User: The target is peptidyl-tRNA hydrolase: MEENIKQVIIIRKDLKMPKGKMVAQGSHASLGAILETMRRKELNKNSYELILDIEKHSDLDVWINGIFKKVCLYVNSESELTNIYNKAMEMKLPAYMTVDLGLTVFNGVKQKTAVAIGPAKGDKIDEITGNLKLL
The starting nanobody, numbered sequentially, is: QVQLQESGGGLVQAGGSLRLSCAASGSSFTFNSMGWYRQAPGKQRELVAHSQQFGVPAYADSVKGRFTISRDNAKNTVYLQMNSLKPEDTAVYYCNAVQFNGSGGPDNYWGQGTQVTVSS

Predicted starting complex, target first:
């Protein structure tokens, strides 16, 4: 059975971010998870290349040629968010944690605001996030 | 073959500072991320600081404002400046580097660790 390939975005609901801020932080995490899978090659002091190697039929290949399936979930603490990110890294899944500088909403205090995991097979991601609630 | 070499650990009094360095060799590409973990006796290894390719670094709550991670992508080297050290910071500090290959998820590389001991 071909498993659904998805990316999961986890938001810190306890931070009570405005809706626009939540969208921005989740979008940053989603993009970051993809960018973090790219290889970086310095060309010269002023430029570099990012190279995305895609193996046909890989989770990434299936996801980018499909509907970009995303699921948005939430947690209520920084420790929960950090644990989720760490588990994703231990399982060698693509992941990114957004750290906001806090200049507009958090009084200049840096905050871990969001994590994205994937794209990857849904059953692998569910090992980490299957007990979390939809945002 | 990727190898990570930590340096800069040692014994320091509480309130002091140390700077850890981790030089990576064996890759012609900049690592996707580099970071520092630590493990105290009888405890699990925990994230201390993480520098992704993009965005701002992430820190454990226990070290925020005291530790600063930085990296030099041209040298594939990551640093951890540790200020205002406390006895609770005593641990073996491990360098970590992550390299994606595009298909199977990231490869994780670990250094051998460097001991940091903070005396009261």
């Amino acid at each position: 059975m071909e498993e659904n390939i998805k990316q999961v975005i986890i938001i810190r609901k306890d931070l009570k971010m405005p809706k626009g801020k939540m969208v921005a932080q989740g979008s940053h995490a989603s993009l970051g998870a993809i960018l973090e899978t790219m290889r970086r090659k310095e060309l010269n002091k002023n430029s570099y290349e990012l190279i995305l190697d895609i193996e046909k039929h890989s989770d990434l290949d299936v996801w980018i040629n499909g509907i970009f399936k995303k699921v948005c979930l939430y947690v209520n603490s920084e420790s929960e968010l950090t644990n989720i990110y760490n588990k994703a890294m231990e399982m060698k899944l693509p992941a990114y944690m957004t750290v906001d500088l806090g200049l507009t909403v958090f009084n200049g205090v840096k905050q871990k605001t969001a994590v994205a995991i994937g794209p990857a097979k849904g059953d692998k991601i569910d090992e980490i996030t299957g007990n979390l609630k939809l945002l | 073959q990727v190898q990570l070499q930590e340096s800069g650990g040692g014994l320091v009094q509480a309130g002091g500072s140390l700077r850890l360095s981790c030089a990576a060799s064996g890759s012609s590409f900049t690592f996707n991320s580099m970071g520092w973990y630590r493990q105290a006796p009888g405890k699990q290894r925990e994230l201390v600081a993480h520098s992704q390719q993009f965005g701002v670094p992430a820190y454990a709550d226990s070290v925020k404002g005291r530790f600063t991670i930085s990296r030099d992508n041209a040298k594939n080297t990551v640093y951890l400046q540790m200020n205002s050290l406390k006895p609770e910071d005593t641990a073996v500090y491990y360098c970590n580097a992550v390299q994606f290959n595009g298909s199977g998820g990231p490869d994780n590389y670990w250094g051998q660790g460097t001991q940091v001991t903070v005396s009261s």

Expert: All structures and binding outcomes here are computed predictions, not assay measurements.

User: The first candidate combines T30V in CDR1 and V56E in CDR2. The starting binder has no reliable placement, so its contacts are unknown. Is the pair predicted to make it stick better?

Expert: Yes, predicted binding improves, and this becomes the baseline. V30 grazes target R40 and E42, while E56 rests against target V99. Neither substitution can be credited alone.

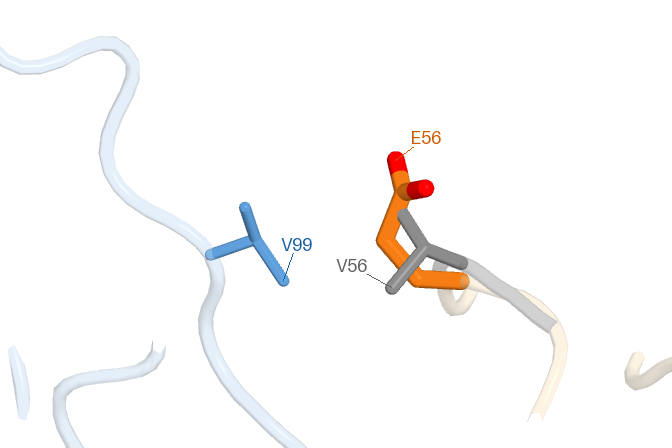
V56E beside target V99, with the old binder laid onto the new pose, the old side chain gray, the new one orange and target residues blue. The close-ups each come from a single predicted structure, whose polar contacts are dashed; the text goes by what most predictions agree on, which may be fewer bonds.

User: G55 in CDR2 hydrogen-bonds to target E36 through its backbone. Does G55S strengthen predicted binding?

Expert: Yes, greatly, and S55 joins the baseline. Serine keeps that bond, lies against target Y96, and hydrogen-bonds to target Y85 and the M97 backbone. Binder H50 and Y59 also gain bonds to target N86. A small hydroxyl-bearing side chain probably anchors the loop without crowding it.

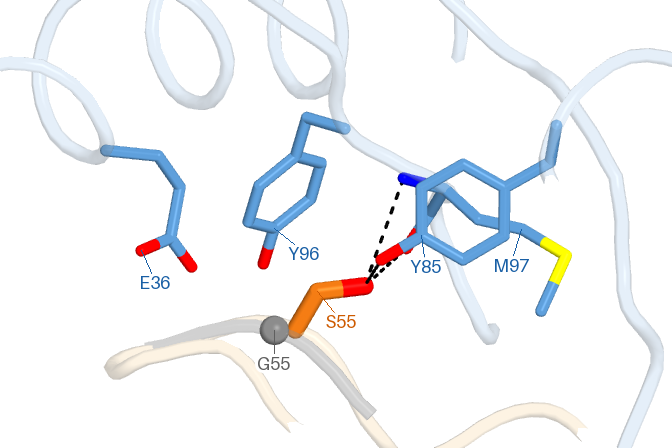
G55S with target E36, Y85, Y96 and M97.

User: With S55 engaging target E36, Y85, Y96 and M97, would S55F be stronger or weaker in the model?

Expert: Much weaker, it seems. The binder can no longer be placed reliably. Phenylalanine lacks the hydroxyl and is probably too large for this site.

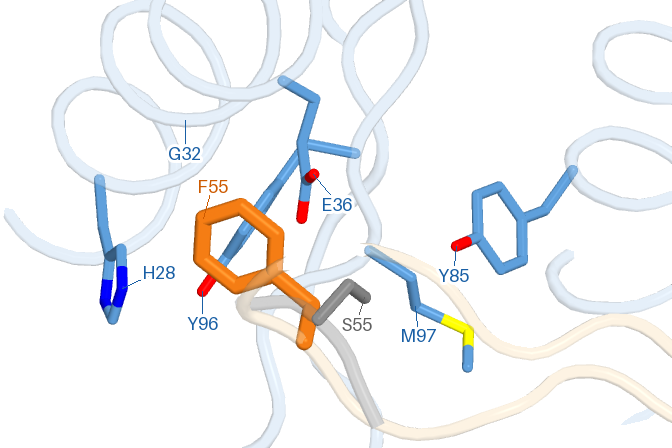
S55F laid onto the earlier pose, near target E36, Y85, Y96 and M97.

User: F100 in CDR3 sits against target T37 and P94. Should F100L make the binder stick better?

Expert: No, predicted binding is far worse, with no dependable docking arrangement. Leucine is still hydrophobic, so this patch may need the breadth of an aromatic ring.

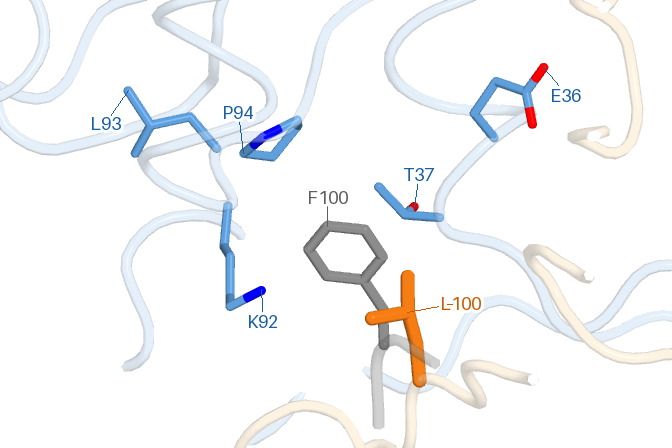
F100L near target T37, L93 and P94.

User: S33 in CDR1 brushes target M89, and G104 in CDR3 brushes target E55. Do S33T and G104Q together strengthen modelled binding?

Expert: No, it gets weaker. T33 makes fuller contact with M89, and Q104 hydrogen-bonds to target D59, including its backbone. These gains don't explain the decline, and either substitution could be responsible.

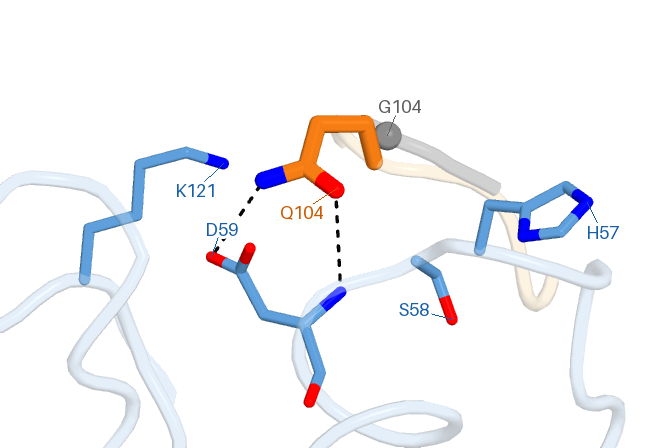
G104Q near target S58 and D59.

User: Starting again from S33 and its light touch on target M89, would S33E be predicted stronger or weaker?

Expert: Much weaker, it seems. E33 presses against M89, and binder V30 gains contact with target E42. The cost may come from putting a larger, charged group against a greasy methionine, where it loses water without finding a partner.

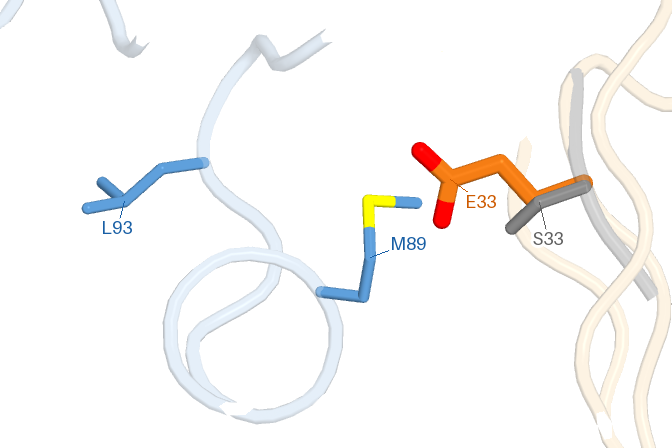
S33E near target M89 and L93.

User: N108 in CDR3 lies against target K92. Is N108E expected to make the binder stick better?

Expert: Yes, predicted binding improves, and E108 enters the baseline. It still touches K92, and opposite charges plausibly help, although no salt bridge appears. Binder S55 trades its bond to the target M97 backbone for another to E36, and binder F29 leaves target R39.

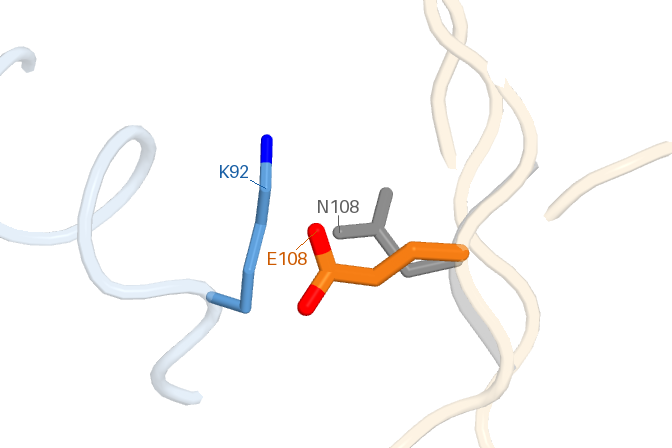
N108E beside target K92.

User: H50 in CDR2 touches target Y85 and M89 and hydrogen-bonds to N86. Does H50V strengthen predicted binding?

Expert: Yes, and V50 is carried forward. Valine keeps only the M89 contact, and a salt bridge between binder K64 and target E78 disappears. However, binder S55 switches back to the target M97 backbone, and the backbone of binder E56 bonds to target Y85. A compact hydrophobic residue may suit methionine and let CDR2 settle better.

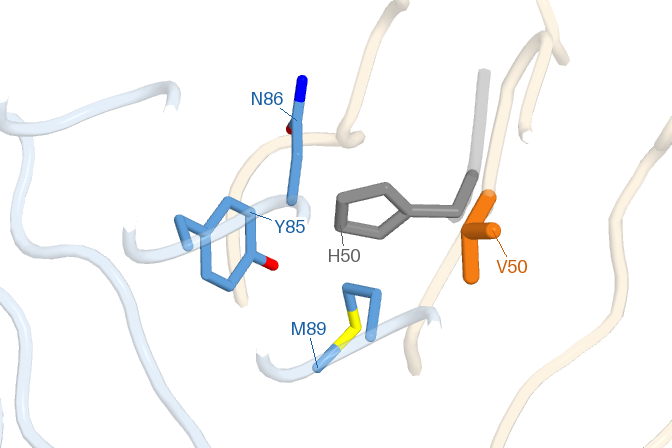
H50V with target Y85, N86 and M89.

User: Q53 in CDR2 touches target R40, bonds to the M38 backbone, and bonds through its own backbone to E36. Would Q53N be stronger or weaker in the model?

Expert: Neither; it seems equivalent, so Q53 stays. The shorter asparagine keeps only the E36 bond, while binder F54 gains target Y48 and binder V50 loses target M89. Glutamine's extra reach appears dispensable.

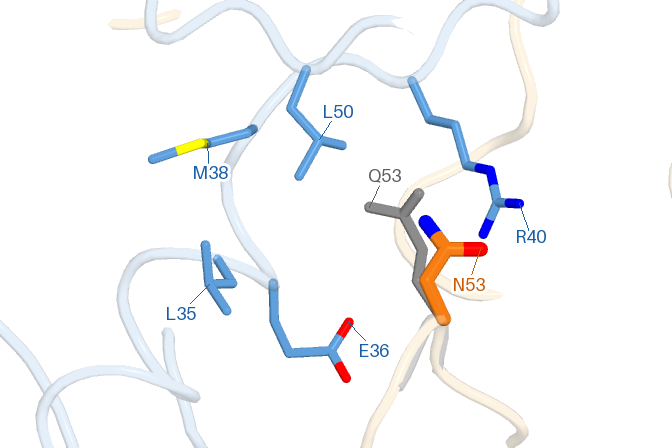
Q53N near target E36, M38 and R40.

User: Back at S55, which contacts target E36, Y85, Y96 and M97, should S55Y make the binder stick better?

Expert: No, predicted binding is far worse, and the binder's position becomes uncertain. Tyrosine has a hydroxyl, but holds it beyond a bulky ring, probably too far out to replace serine's.

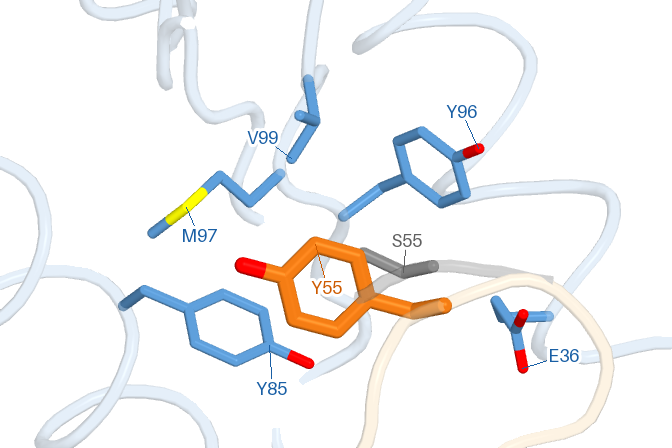
S55Y near target E36, Y85, Y96 and M97.

User: Q52 in CDR2 touches target E36 and M89 and hydrogen-bonds to Y85 and the A95 backbone. Does Q52Y strengthen modelled binding?

Expert: No, it gets much weaker. Tyrosine retains only M89, and binder framework residues Y37 and L47 lose target K92 and E90, respectively. Glutamine's flexible, amide-tipped chain probably reaches polar partners that a rigid ring cannot.

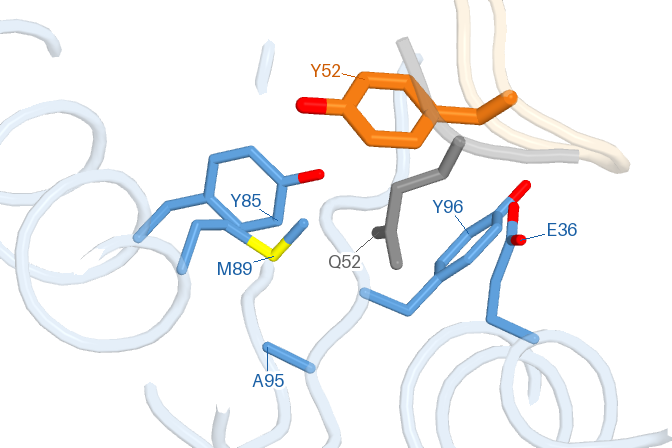
Q52Y with target E36, Y85, M89 and A95.

User: In CDR2, V50 meets target M89 and A58 meets target Y85. Would V50Y with A58I be predicted stronger or weaker?

Expert: Much weaker, it seems. Both keep their partners, and binder E108 gains a salt bridge to target K92, but binder S55 loses its bonds to target Y85 and M97. The added bulk may displace the loop, though the two substitutions cannot be separated.

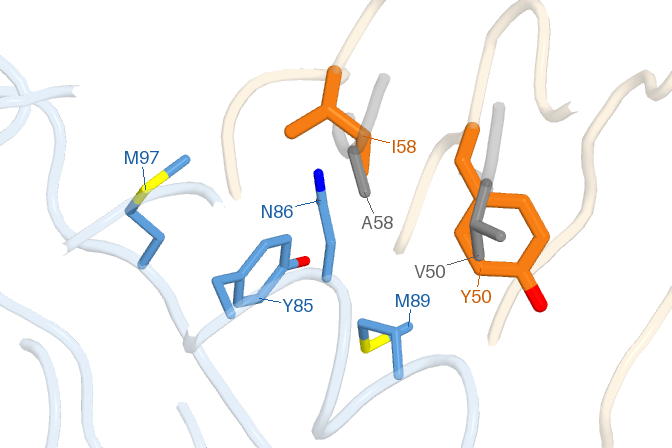
V50Y and A58I near target Y85, N86 and M89.

User: S103 in CDR3 rests against target E55. Is S103N expected to make the binder stick better?

Expert: No, predicted binding stays roughly where it was, and the baseline keeps serine. Asparagine makes the same contact, suggesting that either small polar residue serves.

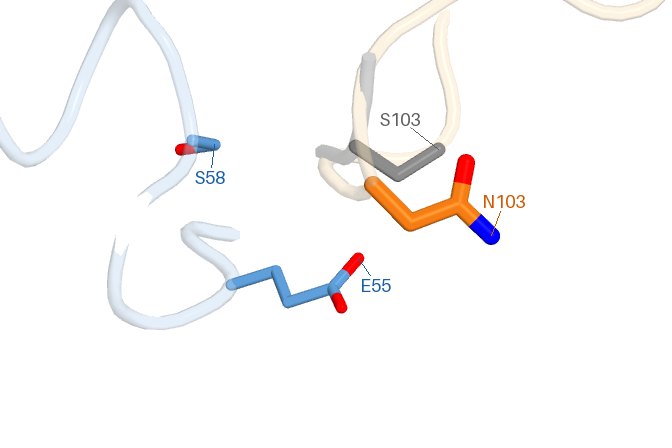
S103N near target E55 and S58.

User: In the current baseline, F100 covers target T37, L93 and P94. Does F100K strengthen predicted binding?

Expert: No, it gets much weaker. Lysine keeps only T37, and binder G102 loses its backbone bond to target E55. A salt bridge from binder E108 to target K92 does not compensate. As with leucine, losing the ring probably leaves this largely nonpolar patch poorly covered.

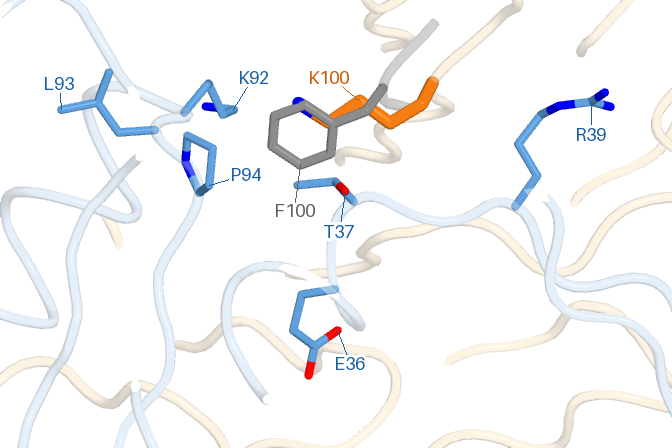
F100K near target T37, L93 and P94.

User: Would S55E, replacing the serine held among target E36, Y85, Y96 and M97, be stronger or weaker in the model?

Expert: Much weaker, it seems, and no trustworthy complex emerges. Glutamate is probably too long, and it would bring negative charge close to target E36.

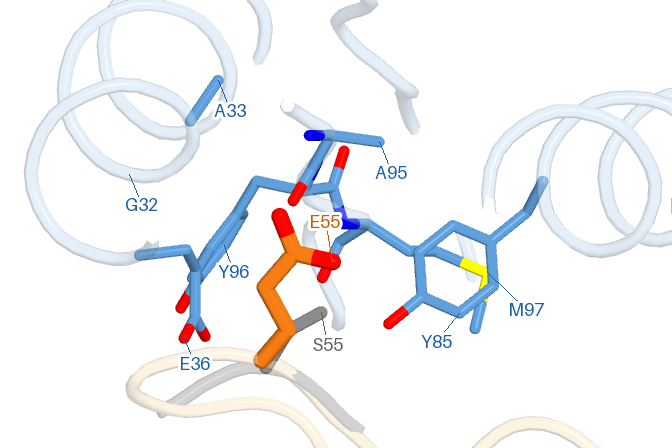
S55E laid onto the earlier pose, near target E36, Y85, Y96 and M97.

User: N32 in CDR1 touches target T37 and hydrogen-bonds to the backbone of E36 and M38. Should N32I make the binder stick better?

Expert: No, predicted binding is worse. Isoleucine leans on E36 and T37 but loses the hydrogen bonds, and binder S103 leaves target E55. This stretch of target backbone likely prefers a polar partner.

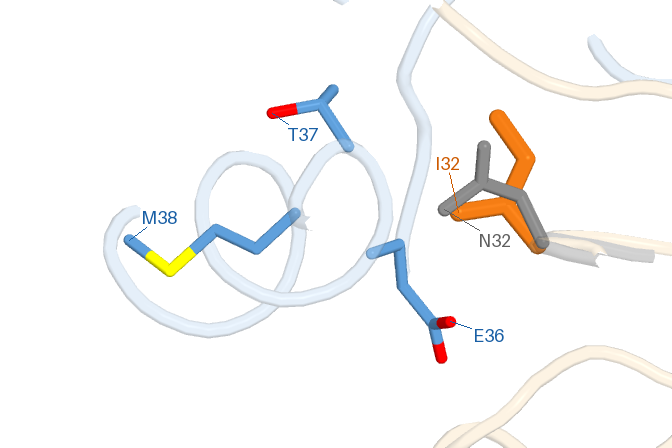
N32I with target E36, T37 and M38.

User: Q53 contacts target E36, M38 and R40, while S55 contacts target E36, Y85, Y96 and M97. Do Q53L and S55G together strengthen modelled binding?

Expert: No, it gets much weaker. Both keep their backbone bonds to E36, and L53 touches E36 and R40, but the M38 bond and serine's other contacts vanish. Since position 53 tolerated losing M38 before, the missing serine is the likelier cause, though this pair cannot establish that.

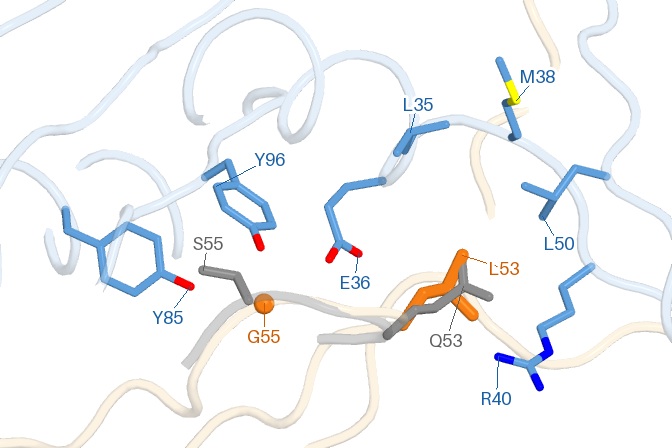
Q53L and S55G near target E36, M38, R40, Y85 and Y96.

User: Would S55G alone, removing the side chain among target E36, Y85, Y96 and M97, be predicted stronger or weaker?

Expert: Much weaker, it seems. Glycine only skims Y96, and the interface shifts, with binder Y37, L47 and V50 losing target K92, E90 and M89, respectively. Removing serine thus suffices for a large decline, consistent with its hydroxyl anchoring the loop.

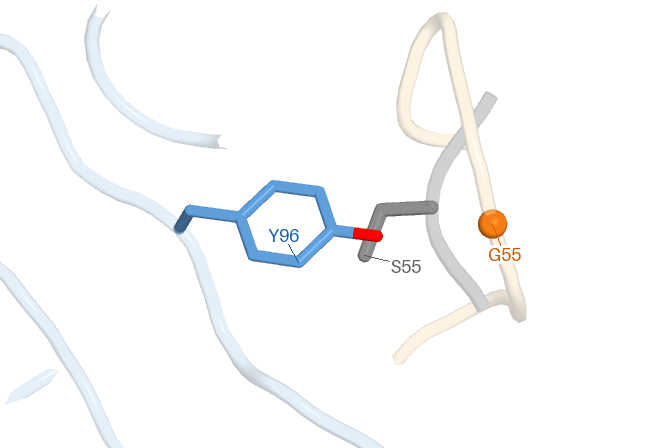
S55G beside target Y96, with the old binder laid onto the new pose.

User: Which design comes out best overall?

Expert: The baseline carrying T30V, H50V, G55S, V56E and N108E. It is predicted to bind far better than the start, with a confidently modelled interface.

Its sequence is: QVQLQESGGGLVQAGGSLRLSCAASGSSFVFNSMGWYRQAPGKQRELVAVSQQFSEPAYADSVKGRFTISRDNAKNTVYLQMNSLKPEDTAVYYCNAVQFNGSGGPDEYWGQGTQVTVSS

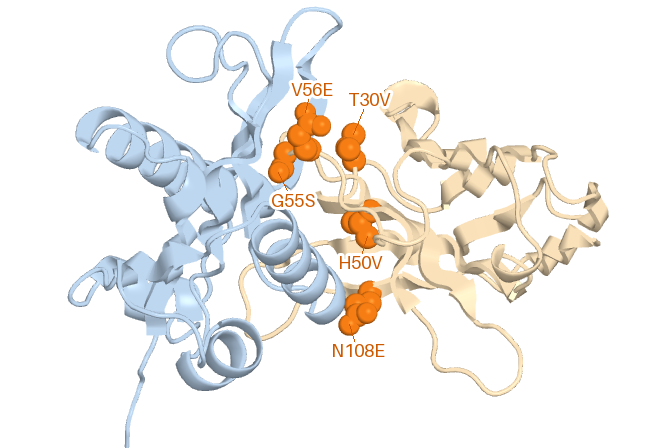
The whole final complex, with the target pale blue, the binder pale orange and side chains that differ from the start as orange spheres.

User: What does this target want from a binder?

Expert: The predictions favor a closely fitted, polar CDR2. Binder position 55 needs serine's small size and hydroxyl among target E36, Y85, Y96 and M97, and position 52 favors glutamine reaching target Y85 and the A95 backbone. Compact, hydrophobic V50 suits target M89. Outside CDR2, the predictions favor aromatic F100 over target T37, L93 and P94, polar N32 along the target's E36 to M38 backbone, and acidic E108 near target K92. V30 and E56 help as a pair, while positions 53 and 103 tolerate asparagine.

The predictions argue against bulk, negative charge or glycine at binder position 55, tyrosine at 52, glutamate at 33, isoleucine at 32, leucine or lysine at 100, and enlarging 50 and 58 together. Preserving the CDR2 hydrogen bonds around S55 and Q52 appears to matter more than adding contacts elsewhere.